Substitutions in a nanobody directed at a Halococcus GerMN domain-containing protein

A loop proline is the landmark of the modelled site on the target, a GerMN domain-containing protein from Halococcus. The starting nanobody (VHH) meets this proline with both CDR1 and CDR3, and CDR3 continues across neighbouring strands and helices. All structures and binding changes here are computed predictions, not observations.

Target sequence: MGEGSLDLSDRETYSSDSYPYTIEYPSNWQVDETDPTEVSFTAANMPSSLTVFLREGAPSSVTLDQATEQFLSGYQQSAGENEMTNETLDRREVTLPNDSRATFLDLRLSSAEASMNIRQNAVLTLVGDTLYTAASTIPEMVYSSEVGQQVEDMLLSLTISGGSESTVTV

Starting nanobody: QVQLQESGGGLVQAGGSLRLSCAASGTKISNEYSGWYRQAPGKEREFVATIAPNGSTLYADSVKGRFTISRDNAKNTVYLQMNSLKPEDTAVYYCAVIKVNRFLRFYWGQGTQVTVSS

Backbone model:
């Protein structure tokens, strides 16, 4: 058995067939795209994941900040359902490829019962009426500063095209 | 729903061995991360061992070389072989299944007592 280290630097690109996004994910992770609105990438040797999920039909009055607060509220509810607590460690505005404005989150989920912390990072962006979220989940015991930077680089690779998906014939 | 039932605990003298079992239902353990945790009186629950879907294992430093996690996918059962037991291994041992998607979810058994006497 090797040491429980995680290296996310070797990545592949996922292109959704149903929605106008791409994202990089670690090369040997398993892809589940059964639901095209919630695509997950799961490590084979560590309980770690990346998930891209989206929600269409956002009212034009909803801002990215409001959507972020709704995400954090849902995250807190999920933590409570698992007898865990959560903490926001960092929240920043960032710019994704194609100049999409986004929020980057660094979150900690703590279980006193399991003596375990989980680091969750997320990028949220509103494009049109669709909220895109890319979120990673990684046990804190393997979450070095290097892993954290690789996670951020991976999440910031999320790219949403603003253009049509129709084929252009010349 | 995921249900986990541990068995195999008991009283054993130092240097002895025990094998714990965790029978699972409501999930297929070949697709899941499974593990063992333990909690001594007055202490926090601590990690002991995990086994990944691909069979990779990870151990706490305190048990490396003495404990072995394994599974039988046909019986949907996870095992912990505990050798060279010490009084410090005395605890309630909990089986866990960890489902990994956009959220990391833990499912716990009820625990089985292991008591190691000197």
């Amino acid at each position: 058995m090797g040491e429980g280290s995680l290296d996310l630097s070797d990545r592949e690109t996922y292109s959704s067939d149903s929605y106008p996004y791409t994202i990089e994910y670690p090369s040997n992770w398993q892809v589940d795209e059964t639901d095209p609105t919630e695509v997950s990438f799961t490590a084979a040797n560590m309980p770690s994941s990346l998930t891209v999920f989206l929600r269409e039909g956002a009212p034009s009055s909803v801002t990215l900040d409001q959507a972020t607060e709704q995400f954090l509220s849902g995250y807190q509810q999920s933590a409570g359902e698992n007898e865990m607590t959560n903490e926001t460690l960092d929240r920043r505005e960032v710019t994704l490829p194609n100049d999409s404005r986004a929020t980057f989150l660094d979150l900690r989920l703590s279980s006193a019962e399991a003596s375990m912390n989980i680091r969750q990072n997320a990028v949220l962006t509103l494009v049109g009426d669709t909220l895109y979220t890319a979120a990673s989940t990684i046990p804190e015991m393997v979450y070095s500063s290097e892993v954290g930077q690789q996670v951020e680089d991976m999440l910031l690779s999320l790219t949403i095209s603003g253009g049509s998906e129709s084929t252009v014939t010349v | 729903q995921v249900q986990l039932q541990e068995s195999g605990g008991g009283l054993v003298q130092a240097g002895g061995s025990l094998r714990l079992s965790c029978a699972a239902s409501g999930t297929k353990i070949s697709n899941e991360y499974s593990g063992w945790y333990r909690q001594a009186p007055g202490k926090e629950r601590e990690f002991v061992a995990t086994i990944a879907p691909n069979g990779s294992t990870l151990y706490a430093d305190s048990v490396k070389g003495r404990f072995t996690i394994s599974r039988d996918n046909a019986k949907n059962t996870v095992y912990l072989q505990m050798n060279s037991l010490k009084p410090e291994d005395t605890a309630v041992y909990y089986c866990a299944v960890i489902k990994v998607n956009r959220f990391l979810r833990f499912y716990w058994g009820q625990g089985t007592q292991v008591t190691v006497s000197s």

Numbering is sequential along each chain and follows no antibody scheme. Substituted positions are always the binder's. Each mutant is made from, and compared with, the working design, meaning the best one so far, initially the starting nanobody.

Mutant 1. R to G at position 102 removes a CDR3 side chain that rests on target strand residues T51 and F53, while its backbone hydrogen-bonds to target Q120 and T137. In the prediction, this mutant seems to bind less strongly than the working design. No reliable pose emerges. Glycine probably gives up the packing and loosens the loop as well.

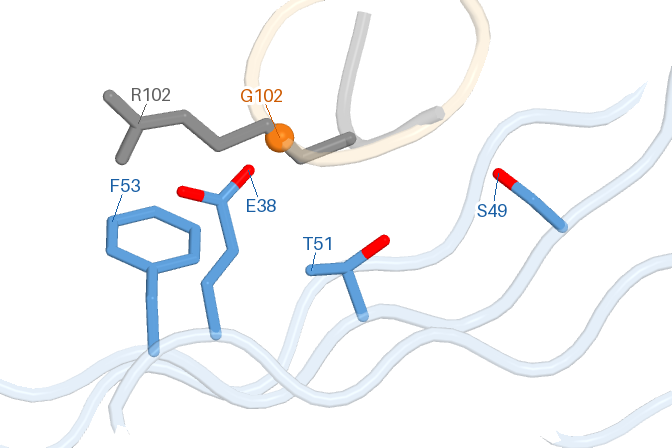
R to G at position 102 near target E38, T51 and F53, with the old side chain gray, the new one orange and target residues blue. Throughout, dashed lines are the polar contacts of just the one model drawn; only those that persist from model to model count as bonds in the text.

Mutant 2. F to L at position 106, in CDR3, replaces a ring lying against target M84 and M116. The substitution is expected to weaken the complex. Its binding geometry is uncertain, but methionines pack well against aromatic faces, and the smaller, branched leucine may cover them poorly.

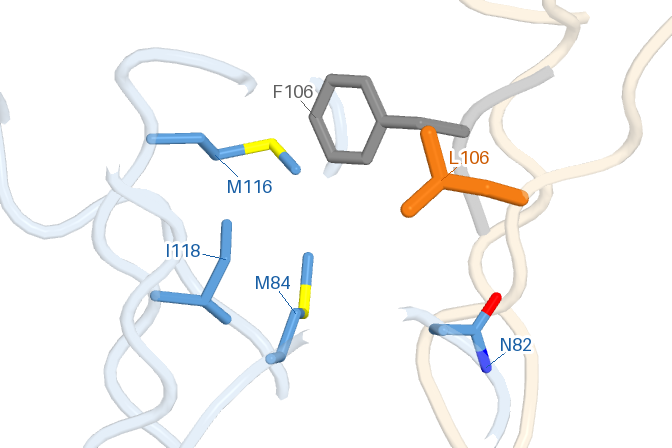
F to L at position 106, with target N82, M84, M116 and I118.

Mutant 3. Y to E at position 33 alters a CDR1 residue that lies along target loop residues N45, M46 and P47 and hydrogen-bonds to the backbone of A43 and M46. The predicted effect on binding is essentially nil, and the substitution is not kept. Glutamate retains only the P47 contact. Elsewhere, binder Y37 reaches target A114, and binder N54 gains a backbone hydrogen bond with target A44 and contact with N45, which may offset the loss.

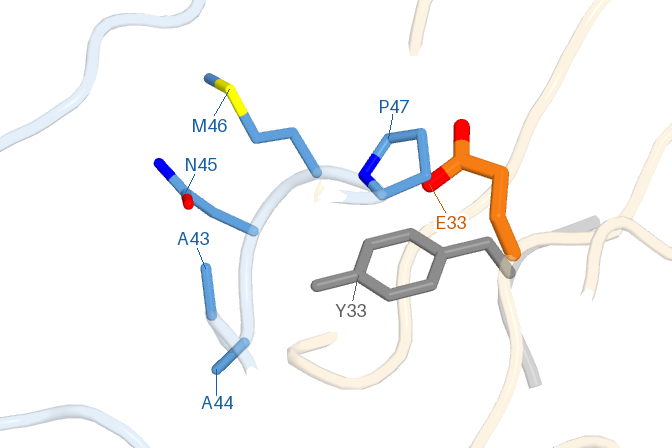
Y to E at position 33, beside the target loop from A43 to P47.

Mutant 4. Y to L at position 33 is paired with R to A at position 105, in CDR3. The tyrosine lies on the target's P47 loop, and the arginine forms a salt bridge with target helix residue E81. By the model's estimate, the mutant probably binds less strongly. It cannot be placed with confidence. Alanine cannot form the salt bridge and leucine has no hydroxyl, but either substitution could be responsible.

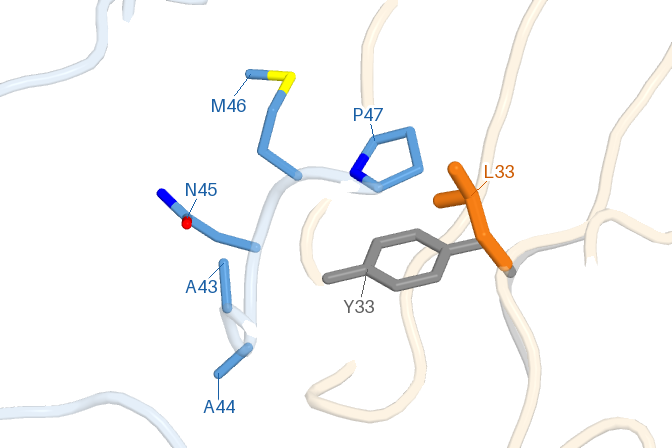
Y to L at position 33, laid onto the earlier design's pose, with target A43 to P47.

Mutant 5. A to Q at position 52 and L to Y at position 58 both affect CDR2, where the alanine grazes target A44 and N45 and the leucine contacts target M1. The pair is predicted to make the nanobody bind worse. No dependable pose is found. Both side chains grow, so crowding is possible, though it cannot be assigned to either.

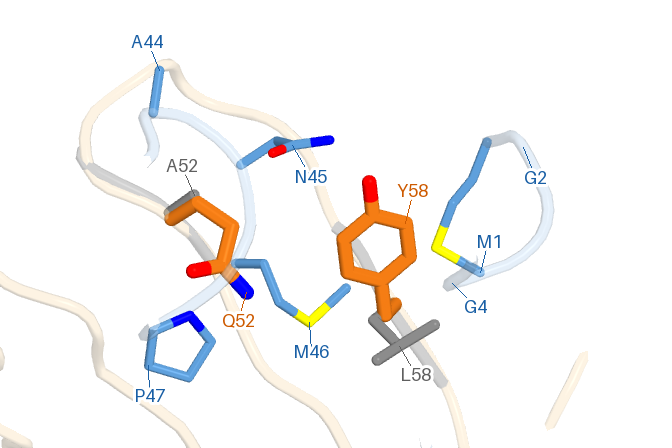
A to Q at position 52 and L to Y at position 58, laid onto the earlier design's pose, near target M1, A44 and N45.

Mutant 6. V to P at position 100 changes a CDR3 residue nestled against target T42, P47, S48 and S49. If tested, it should come out behind the working design, according to the model. The pose is unresolved. Proline restricts the backbone, perhaps to a shape that does not fit with the present neighbouring side chains.

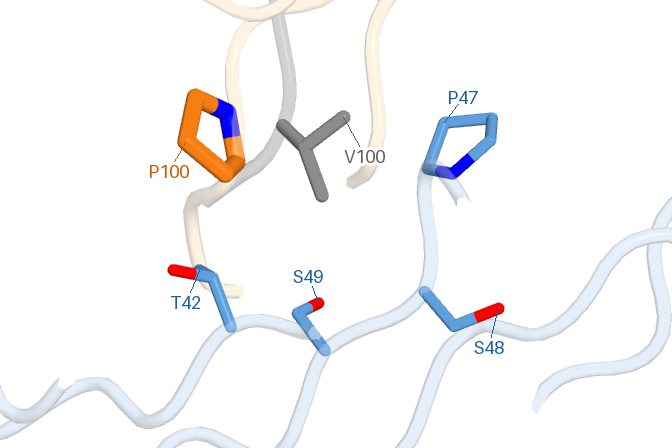
V to P at position 100, with target T42, P47, S48 and S49.

Mutant 7. R to K at position 102 keeps the positive charge on the side chain that contacts target T51 and F53. The computed binding appears weaker than that of the working design, and no trustworthy pose results. Charge alone seems insufficient: lysine lacks the flat guanidinium group with which arginine can lie against an aromatic ring.

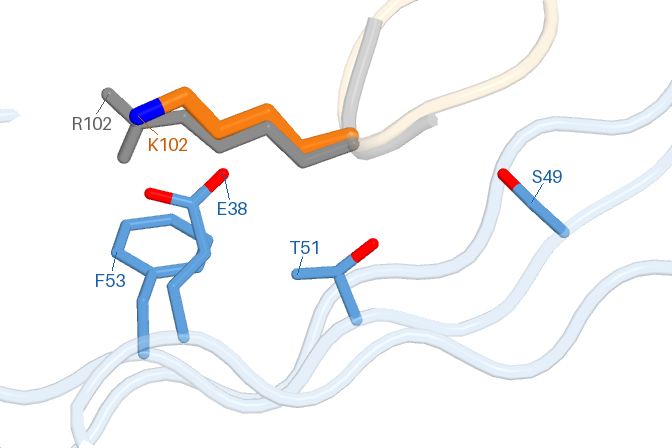
R to K at position 102, with target E38, S49, T51 and F53.

Mutant 8. Y to F at position 33 removes the hydroxyl from the residue that covers target N45 to P47 and hydrogen-bonds to that loop's backbone. The substitution is expected to strengthen the complex, and this mutant becomes the working design. The hydrogen bonds disappear, but the ring keeps its packing and adds target T42. Binder Y37 picks up target M141, and binder L58 moves from target M1 to G4 and N45, while binder R45 and N54 lose contacts. Without a hydroxyl to accommodate, the ring may settle better against the loop.

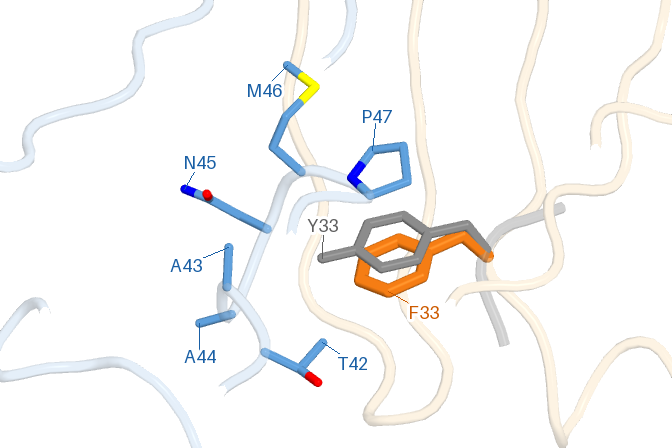
Y to F at position 33, with target T42 to P47.

Mutant 9. V to P at position 100 is now made alongside binder F33, where the valine contacts only target P47. The predicted effect is a large reduction in binding, again without a credible pose. The phenylalanine in CDR1 apparently does not help CDR3 accommodate the proline.

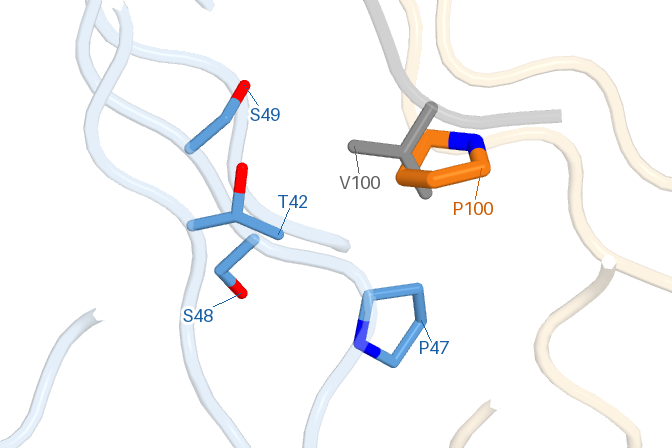
V to P at position 100, near target T42 and P47 to S49.

Mutant 10. R to F at position 102 replaces an arginine that now forms a salt bridge with target E38, besides contacting T51 and F53 and bonding through its backbone to Q120. The modelled mutant probably binds less strongly. The pose shifts, and the ring settles against target F53, F71 and A135, with the Q120 bond retained. Binder F106 gains contacts, while binder Y37, R45 and L58 lose some. The new hydrophobic packing seems not to repay the lost salt bridge and the displacement.

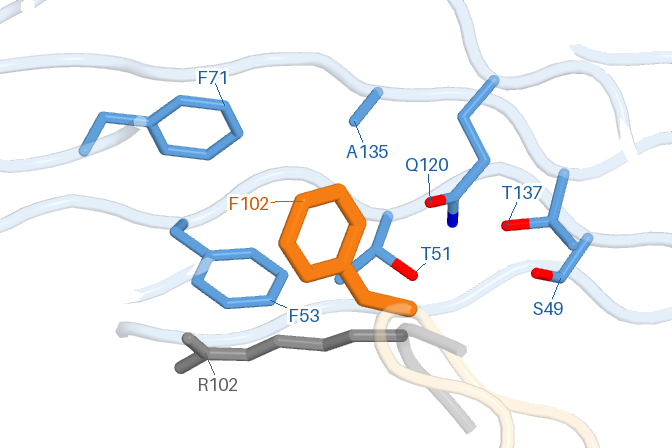
R to F at position 102, with target T51, F53, F71, Q120 and A135.

Mutant 11. F to L at position 33 exchanges the ring covering target T42, N45, M46 and P47 for a branched side chain. This is predicted to make the nanobody bind far worse, and no convincing pose remains. Leucine may fit the loop poorly. Loss of the ring cannot be the whole explanation, since glutamate is tolerated in mutant 3.

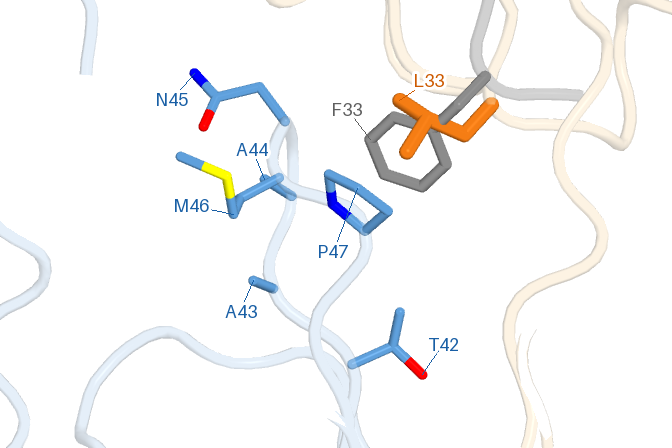
F to L at position 33, with target T42 to P47.

Mutant 12. V to P at position 100 is combined with L to F at position 104, both in CDR3. The valine touches target P47, and the leucine sits among target P47, I118, T137, I138 and P139. If tested, the pair is predicted to come out far ahead of the working design, which it therefore replaces. The pose shifts. Binder P100 contacts target P47 and S48, and its backbone hydrogen-bonds to S49. Binder F104 keeps target P47, I118 and T137, trading I138 and P139 for L109 and M116. Binder E44 also regains a hydrogen bond to target S115. The larger ring plausibly fills this hydrophobic patch and seats the loop in a way that suits proline. Proline alone is unfavorable, but F104 is never tried alone, so the gain belongs to the pair.

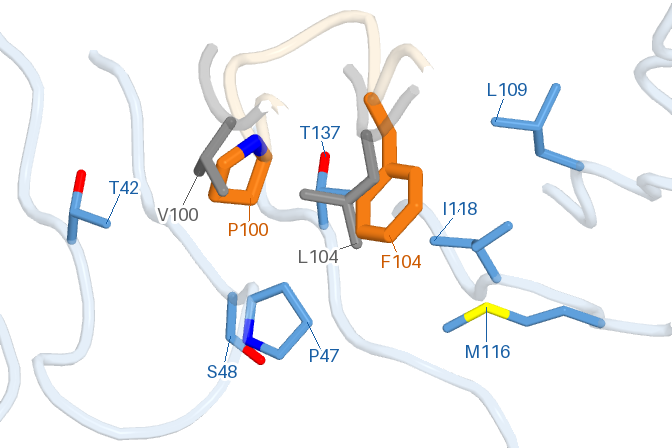
V to P at position 100 and L to F at position 104, with target P47, S48, L109, M116, I118 and T137.

Mutant 13. F to W at position 33 accompanies N to H at position 101, in CDR3. The phenylalanine spans target A44 to P47, and the asparagine's backbone hydrogen-bonds to target T137. In the model, the mutant seems to bind less strongly than the working design. Both new residues preserve those contacts, but binder A52 loses target N45 and binder F104 loses target P47. Added bulk may displace these neighbours, although the two substitutions cannot be separated.

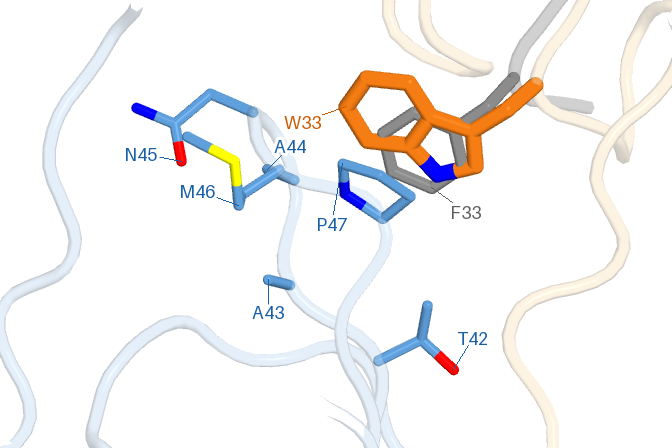
F to W at position 33, with target T42 to P47.

Mutant 14. S to A at position 56 removes a CDR2 hydroxyl from a residue that only brushes target N45. The substitution is expected to weaken the complex. Alanine makes the same marginal contact, and binder F33 loses target A44. These small differences do not clearly explain the result.

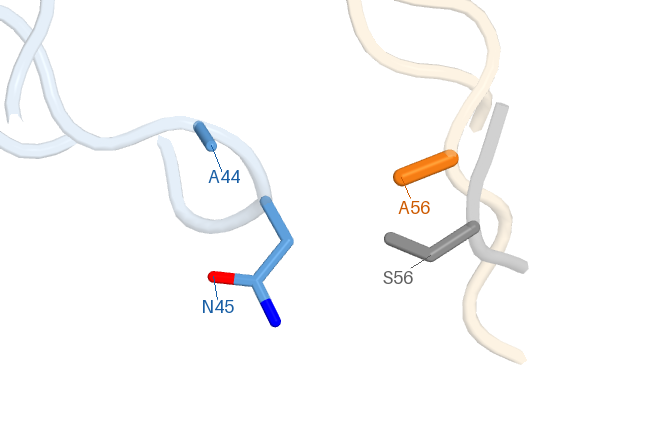
S to A at position 56, with target A44 and N45.

Mutant 15. R to G at position 102 is repeated in the current pose. Here the arginine pairs with target E38, rests on F53, lies near the like-charged R55, and bonds through its backbone to Y75, Q120 and T137. The computed effect is to reduce binding. Glycine makes only a backbone hydrogen bond to target T51. Binder P100 gains a backbone bond to target T137, and binder R105 loses its bond to target S78. Any relief of repulsion from target R55 is apparently outweighed by the lost interactions.

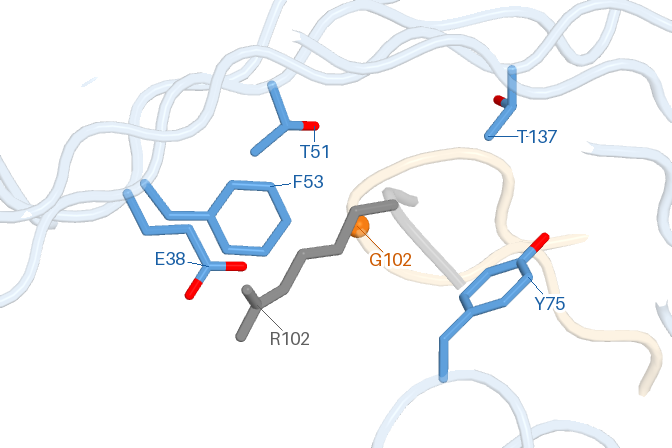
R to G at position 102, with target E38, T51, F53, Y75 and T137.

Mutant 16. F to Y at position 33 is made with P to K at position 100. The phenylalanine covers target A44 to P47, and the proline contacts target P47 and S48, with a backbone bond to S49. By prediction, the mutant probably binds far less strongly, and its pose is undetermined. Tyrosine is already less favored than phenylalanine in mutant 8, and lysine brings a long, charged chain to a close contact, so both may contribute.

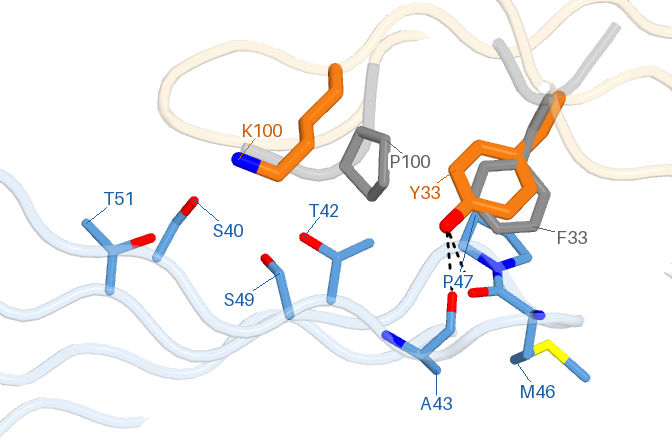
F to Y at position 33 and P to K at position 100, with target T42, A43, M46, P47 and S49.

Mutant 17. R to P at position 102 puts a rigid residue in place of the arginine that engages target E38 and F53 and makes backbone bonds to Y75, Q120 and T137. This is predicted to make the nanobody bind far worse. Proline keeps only the F53 contact. Binder F104 loses target L109, although binder F33, N54 and I98 gain contacts around the target's P47 loop. Lacking both a charge and a backbone NH, proline probably cannot sustain the polar network.

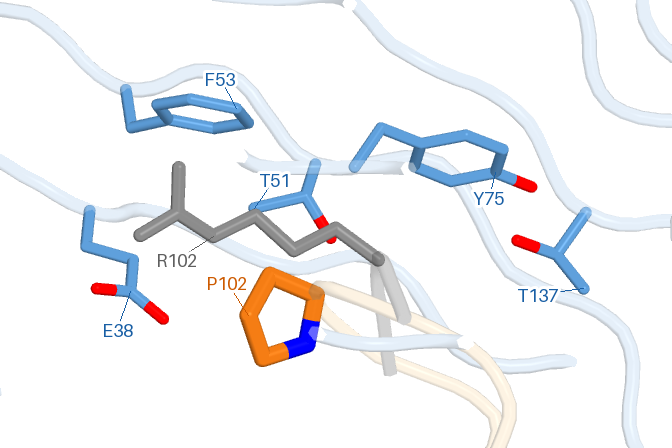
R to P at position 102, with target E38, T51, F53, Y75 and T137.

Mutant 18. R to E at position 102 is paired with F to Y at position 106. The arginine forms the salt bridge with target E38, while the phenylalanine lies on target M84, A114 and M116 and bonds through its backbone to N82. If tested, the pair is expected to come out far behind the working design. No reliable pose is obtained. Glutamate could repel target E38, and the hydroxyl may be ill suited to the methionine patch, but neither effect is isolated.

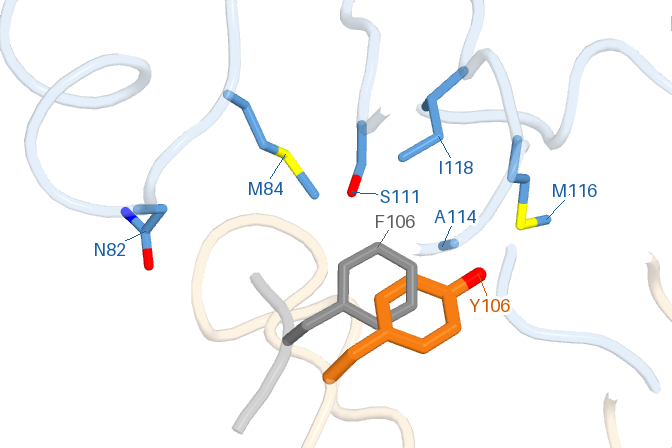
F to Y at position 106, with target N82, M84, A114, M116 and I118.

The best design overall is mutant 12, which carries Y to F at position 33, V to P at position 100 and L to F at position 104. It is predicted to bind far better than the starting nanobody, with moderate confidence in the modelled interface.

Final nanobody: QVQLQESGGGLVQAGGSLRLSCAASGTKISNEFSGWYRQAPGKEREFVATIAPNGSTLYADSVKGRFTISRDNAKNTVYLQMNSLKPEDTAVYYCAVIKPNRFFRFYWGQGTQVTVSS

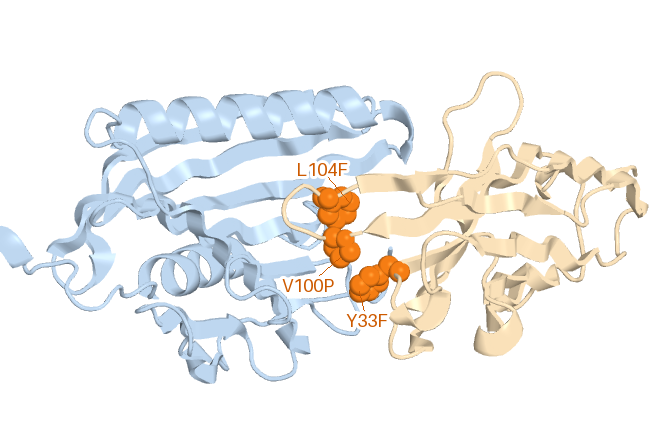
The whole final complex, with the target pale blue, the binder pale orange and side chains that differ from the start as orange spheres.

The predictions favor a binder that surrounds target P47 with nonpolar rings. Phenylalanine is preferred at position 33, along the target loop. Proline at position 100 is favored only together with phenylalanine at position 104, which reaches the hydrophobic strand surface of target L109, M116 and I118. Position 102 favors arginine, able both to pair with target E38 and to rest on F53, and position 106 favors phenylalanine over leucine against target M84 and M116. Binder F103 and R105 meet the target's helical residues, including Y75, S78 and E81, though neither is tested alone.

The predictions argue against leucine at position 33, proline at position 100 beside leucine at 104, alanine at position 56, and glycine, lysine, phenylalanine or proline at position 102. Enlarging positions 52 and 58, tryptophan at 33, lysine at 100 and glutamate at 102 also fare poorly, but only as parts of paired substitutions, so their individual costs are unknown.